# Design review: a nanobody against CoA pyrophosphatase

The nanobody covers a patch of CoA pyrophosphatase made mostly of strands and neighbouring loops. Aromatic side chains and a methionine lie among polar and charged residues, alongside a short histidine-serine-glycine-glutamine segment.

Target sequence: MSLGSLKARLIERLHSPESWRPDADAERSDFDLNPGLTPDGKPLKPAAVLVPVIAHADGATVLLTRRADTLTSHSGQIAFPGGRHEAGETAVQTALREANEEVGLDPAAVEVLGIMPAYRTGTGFLITPVIGWIAAAPELTAQDGEVADIFEVPWDFLMNVANHQRGHMDPPEGPRRWFWAMPFENRYIWGVTAGMIRALHDRLYEDVPDPEAAAAEDAA

Starting nanobody: QWQLVESGGGLVQAGGSLRLSCTASGFTFSSYIMGWYRQTAGNEREWVAWINDHGITNYADSVKGRFTISRDNAKNTVYLQMNSLKPEDTAVYYCAAIYIDIDDETYKIYWGQGTPVTVSS

The predicted pose of the binder on its target:
């Protein structure tokens, strides 16, 4: 898919930024792979992330971070830039502010193409993904003490369902928890971040068969 | 107390093969992502391969087609079959157990002691 065709598809399939509401219901969640779990009724904490799509001449990439709150160089939360709203902020304002703070991304370099419906985390967040288009390689600086690493993943890798694995873990109490994982080189993209990427894939390419489901149908 | 114990390292000529093993104890092996990393003096540990709890594998580009990671959950053991070895594969190889912390939305890596591999030209 050309850069122009990708940008046009994003604009066509995303919600306009003006449609954002702070109390919108989540469409996708960490419970998508866990239909037997019942979410608790506690109030959700609103947040926003920037999904920064960088339009390199040889192909689009997505910018991600590894958070510095880990104890080792190979541990950590892989996440989009983002955080909780400050008083009076829209989702777009939050996403751009957090990206500027965390990775030094100039808000003026970002063309906001639209938003995804909110994503509910298992940890009590309601996240609005904001898709930003960046026409040229930006100048970036990792925020000391918060961001350990900034990296780019090819768009085609993230949008290829053959790279979407189902993982699980067995907590000490409670049922098995399933999650999406998208390992890219030494980057284990999983959980909330992988779930939002999968939701974006499904919104853009909904009619494309899941290779795992297609293989199961052929075997039956 | 849990531990990871590597074995199978040693000296081998270029073009040769080695099979590393890592035996785990003290935790539920089948629930962990297992991996191999390697380290040369003065450098950070480099990821080599990992295998998830369902047997899906992923490899560093530098070893694809030459190295194979596998696991035997009944024996609590992860393996790294290293073929077509090159002098640049010389390193201390570390077994890793990767715990997914779904409540904190992060992961933690537990390391073995390492097993040295030397590939002579």

Numbering runs sequentially along each chain, without an antibody scheme. All structures and changes in binding come from computation, not experiment.

At the start, the binder's CDR3 spans the patch from target H74 to M169, crossing F179, Y188 and W190. CDR2 lies against target Q165, H168 and the stretch around N186, while CDR1 reaches target D170 and Y188. A script chooses the substitutions and applies each step to the best design so far.

## Step 1: I102M

I102M in CDR3 is predicted to be harmless but brings no gain. Isoleucine rests against target M169, R177 and W190. Methionine keeps these neighbours and adds F179, while binder Y107 loses its hydrogen bond to the backbone of target H74. The site appears to accept either medium-sized hydrophobic side chain, and the starting design stays.

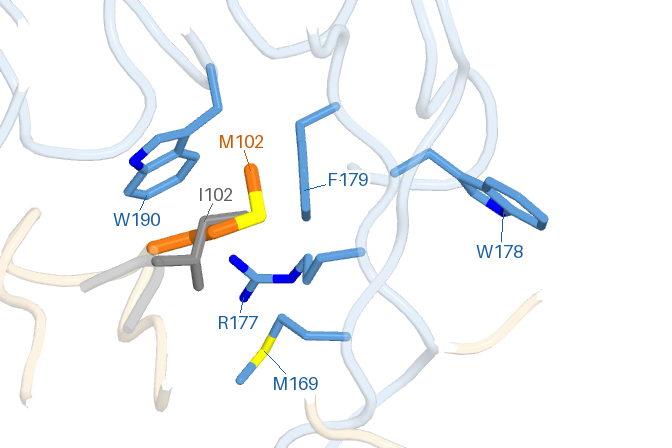
I102M, with the old side chain in gray, the new one in orange, and target M169, R177, W178, F179 and W190 in blue. Here and below, any dashes link polar atoms that lie close in one sampled model; only those that persist from model to model count as bonds in the text.

## Step 2: Y107Q

Y107Q in CDR3 is predicted to boost binding and is carried forward. Tyrosine lies against target S75 and Y188 and hydrogen-bonds to the H74 backbone. Glutamine instead bonds to target W190 and the Y188 backbone, and its own backbone pairs with that of S75.

Elsewhere, binder N58 engages target Q165 and P183, and binder D103 forms a salt bridge with target R177. Binder I109 and W111 lose their contacts around target H74 and S75. A slimmer amide may suit the polar groups here better than a ring, though the wider rearrangement could also contribute.

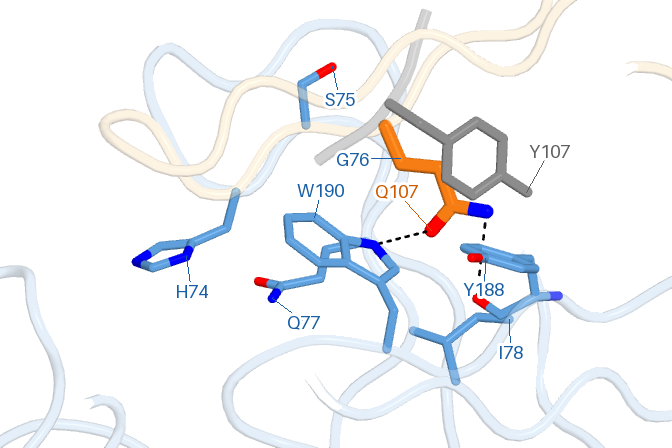
Y107Q with target H74, S75, G76, Y188 and W190.

## Step 3: I33V+L100 from I100L

I33V+I100L, in CDR1 and CDR3, outperforms the best design so far in silico, and both substitutions are kept. Neither position changes partners: binder residue 33 touches target Y188, and residue 100 sits against target F179, Y188 and W190. Nearby, binder T106 gains packing against target G76, binder Q107 pairs backbones with that same glycine, and binder I109 returns to target H74.

Reshaping these aliphatic side chains may let CDR3 settle better on the aromatic surface, but neither substitution can be credited alone.

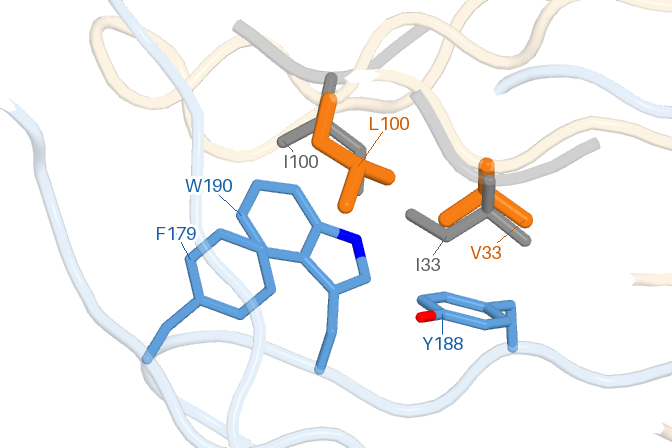
I33V+I100L with target F179, Y188 and W190.

## Step 4: S30F

S30F in CDR1 gives a large predicted loss and is dropped. Serine has no consistent target contact, and phenylalanine only grazes target H168, D170 and R176. Binder N58 and T106 lose their packing on target P183 and G76, although the salt bridge to target R177 returns and binder E105 gains a hydrogen bond with target Q77. A bulky hydrophobic ring at this polar edge probably buries too little to offset the disturbance.

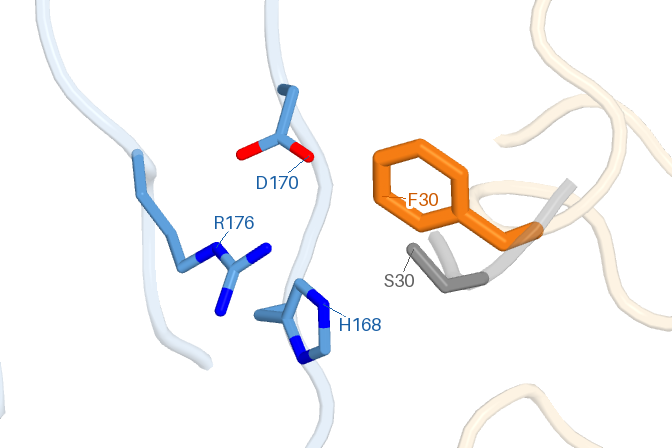
S30F with target H168, D170 and R176.

## Step 5: W50T

W50T in CDR2 is predicted to be very harmful, so tryptophan stays. Its broad ring covers target P183, N186, R187 and Y188, a span that threonine is too small to match. The variant yields no reliable model of the complex, so lost packing is a plausible cause that cannot be checked against new contacts.

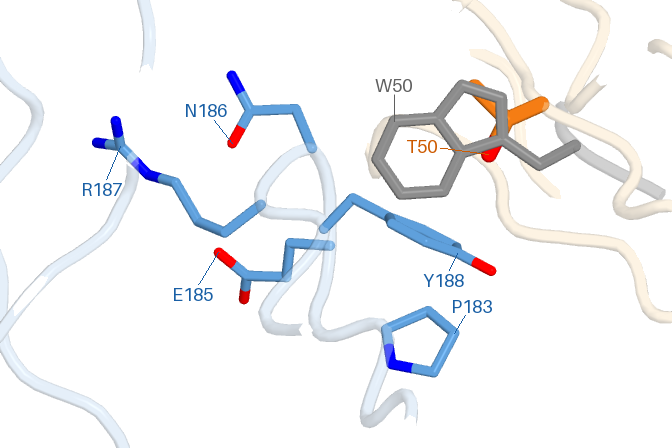
W50T with target P183, E185, N186, R187 and Y188.

## Step 6: E105R

E105R in CDR3 underperforms by a wide margin in silico and is set aside. Glutamate leans on target V192 and lies near the similarly charged target D30, so a positive charge might seem attractive. Yet arginine forms no salt bridge with D30, simply keeping V192 and adding target Q77. These contacts do not explain the loss, though the longer, positive side chain may be hard to accommodate.

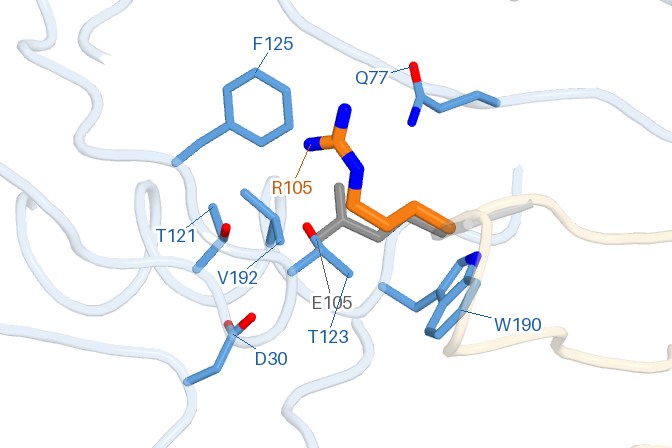
E105R with target D30, Q77, T123 and V192.

## Step 7: S31N

S31N in CDR1 is predicted to be helpful and joins the design. Serine only brushes target M169 and D170, whereas asparagine packs against both and hydrogen-bonds to the D170 backbone. Its extra reach appears to close a small gap while keeping this edge polar.

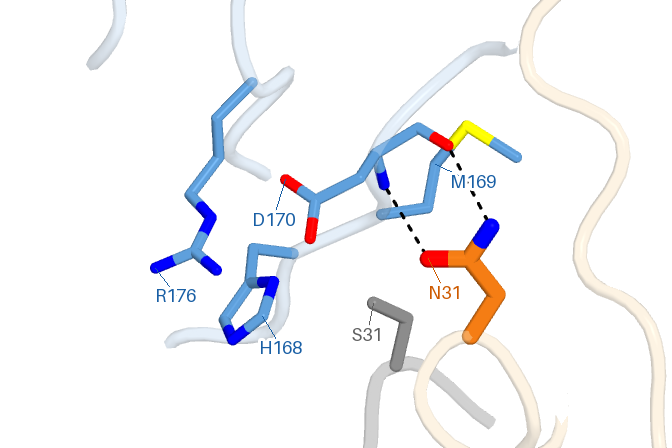
S31N with target H168, M169, D170 and R176.

## Step 8: T57Y+T106K

T57Y+T106K, in CDR2 and CDR3, is predicted to diminish binding sharply, and neither substitution is kept. Binder T57 lightly touches target Q165, while tyrosine finds no lasting partner. Binder T106 fits against target G76, while lysine merely skims Q77 and W190.

Binder H54 also loses packing on target H168, and binder N58 lets go of target Q165 and P183. New polar contacts from binder N52 and D103 do not compensate. Both larger side chains seem to fit poorly, but their effects cannot be separated.

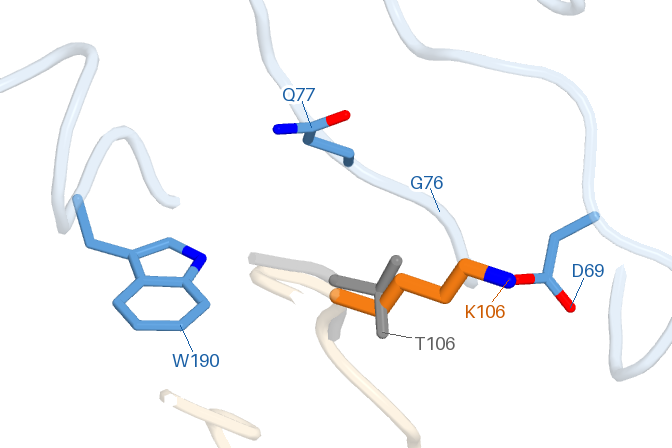
T106K with target D69, G76, Q77 and W190.

## Step 9: E105N

E105N leaves predicted binding about unchanged, so glutamate remains. Asparagine preserves both the packing against target V192 and the hydrogen bond to its backbone, and removes the like charge near target D30. That apparent repulsion therefore seems to cost little, and the negative charge itself looks dispensable.

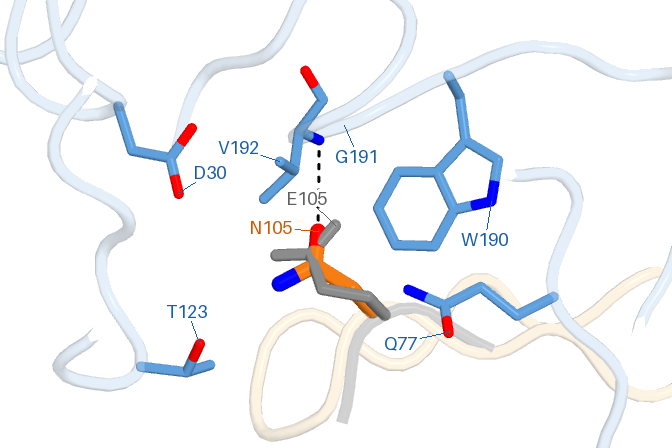
E105N with target D30, Q77, G191 and V192.

## Step 10: D53T

D53T in CDR2 brings a predicted gain and is adopted. Both residues hydrogen-bond to the side chain and backbone of target H168, and threonine actually packs less against it. Binder W50 gains a hydrogen bond to the backbone of target E185 while giving up packing on P183 and R187.

The contacts offer no clear explanation. One possibility is that a neutral hydroxyl keeps the bonding while shedding water more cheaply than a carboxylate.

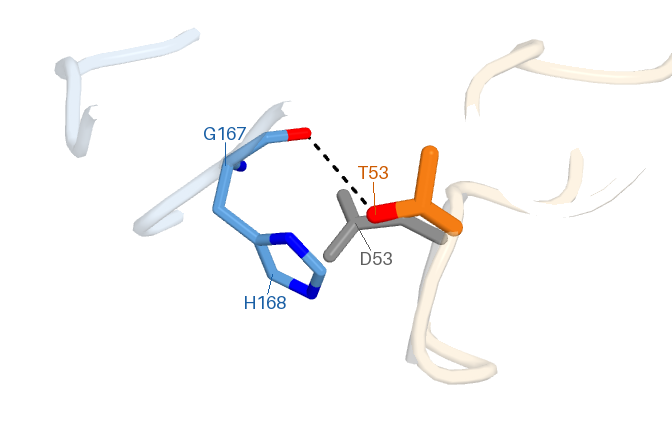
D53T with target G167 and H168.

## Step 11: I56P+T106S

I56P+T106S, in CDR2 and CDR3, is predicted to be harmful and is discarded. Proline keeps isoleucine's contact with target Q165, while serine shifts position 106 from target G76 to H74 and S75. Binder E105 and Q107 lose hydrogen bonds to the backbones of target V192 and G76, though binder N52 and D104 gain contacts. Either the CDR3 shift or proline's constraint on the CDR2 backbone could be responsible.

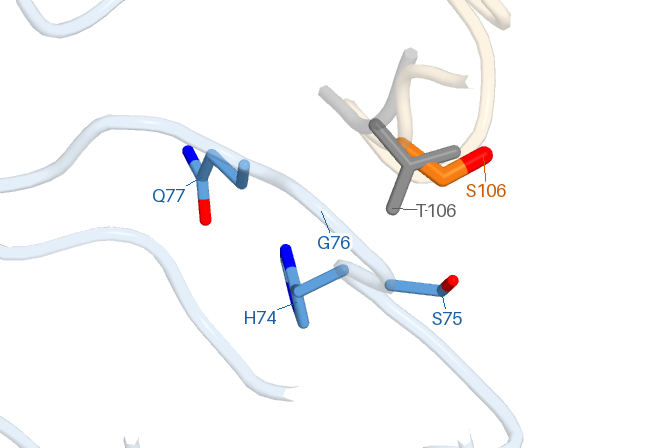
T106S with target H74, S75, G76 and Q77.

## Step 12: L100M+I102W

L100M+I102W, both in CDR3, underperforms in silico and is not retained. Methionine meets the same target aromatics as leucine. Tryptophan extends to target D30, F31, L37 and G122 and bonds to the W178 backbone, but gives up isoleucine's contact with W190.

Binder E105 trades its hydrogen bond with target V192 for one with T123, and binder T106 leaves target G76. The large ring may displace the loop, although methionine could share the blame. Touching more of the target does not ensure a better fit.

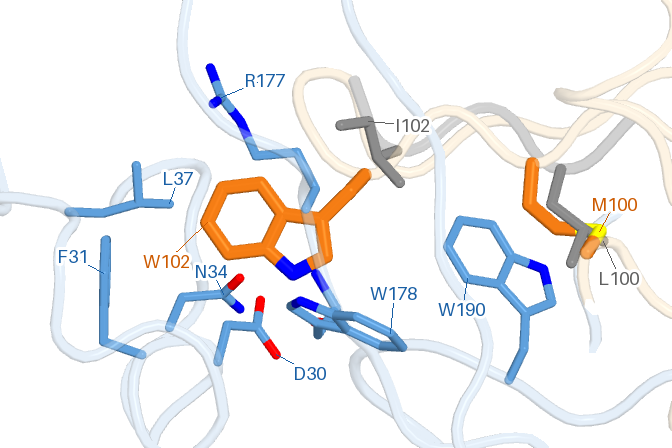
L100M+I102W with target D30, F31, L37, R177, W178 and W190.

## Step 13: E105Q

E105Q is predicted to be harmless, with no advantage that would carry it forward. Glutamine maintains both interactions with target V192 and adds packing on Q77, while binder I102 slips off target W190. Arginine also reaches target Q77, so its penalty more likely reflects size or positive charge than that contact.

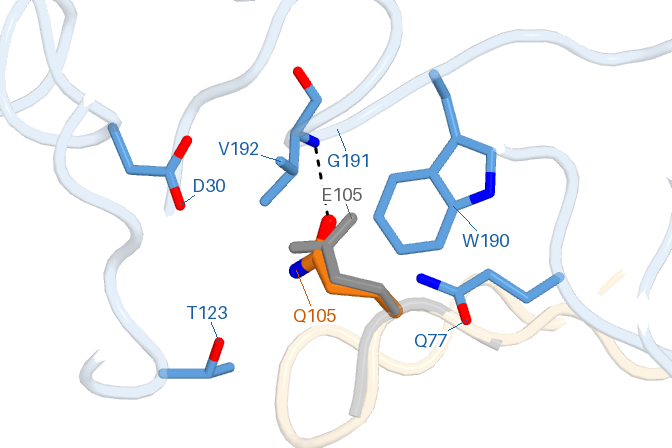
E105Q with target D30, Q77, W190 and V192.

## Step 14: T106S

T106S alone is neutral in silico, and threonine stays. Serine again moves from target G76 to H74 and S75, and the same hydrogen bonds to the V192 and G76 backbones disappear. New bonds between binder D104 and target H74 may compensate. This result points to I56P, alone or in combination with serine, as the source of the loss in step 11.

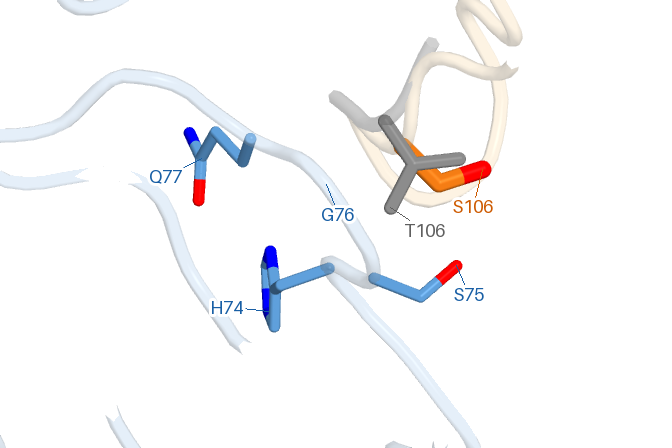
T106S with target H74, S75, G76 and Q77.

## The resulting design

The best design overall comes from step 10 and carries S31N+I33V+D53T+I100L+Y107Q. It far outperforms the start in silico, and its interface is modelled with confidence.

Final sequence: QWQLVESGGGLVQAGGSLRLSCTASGFTFSNYVMGWYRQTAGNEREWVAWINTHGITNYADSVKGRFTISRDNAKNTVYLQMNSLKPEDTAVYYCAAIYLDIDDETQKIYWGQGTPVTVSS

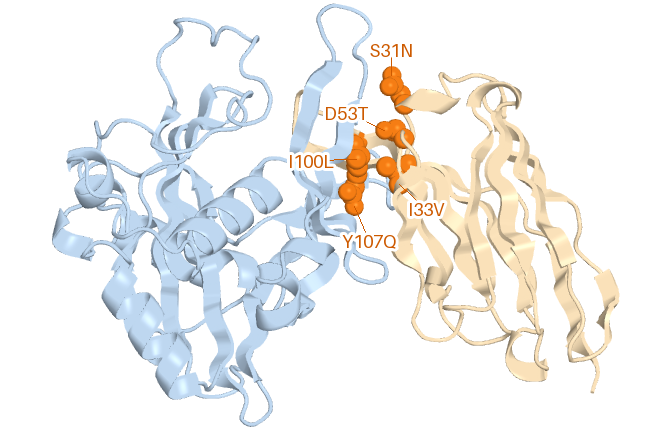
The final complex, with the target in pale blue, the binder in pale orange and the side chains that differ from the start as orange spheres.

## What this target wants from a binder

The predictions favor medium-sized hydrophobic side chains at binder positions 100 and 102, covering target M169, F179, Y188 and W190. Binder V33 supports this patch, and W50 supplies a broad ring against target N186 and Y188.

Around that core, they favor neutral hydrogen-bonding residues: binder Q107 for target W190 and G76, binder N31 for the target D170 backbone, and binder T53 for target H168. Binder position 105 accepts glutamate, glutamine or asparagine beside target V192, and position 106 accepts threonine or serine.

On the binder, the predictions argue against shrinking W50 to threonine, placing phenylalanine at 30 or putting arginine at 105. Proline at 56 is suspect, while T57Y+T106K and L100M+I102W are disfavored as pairs.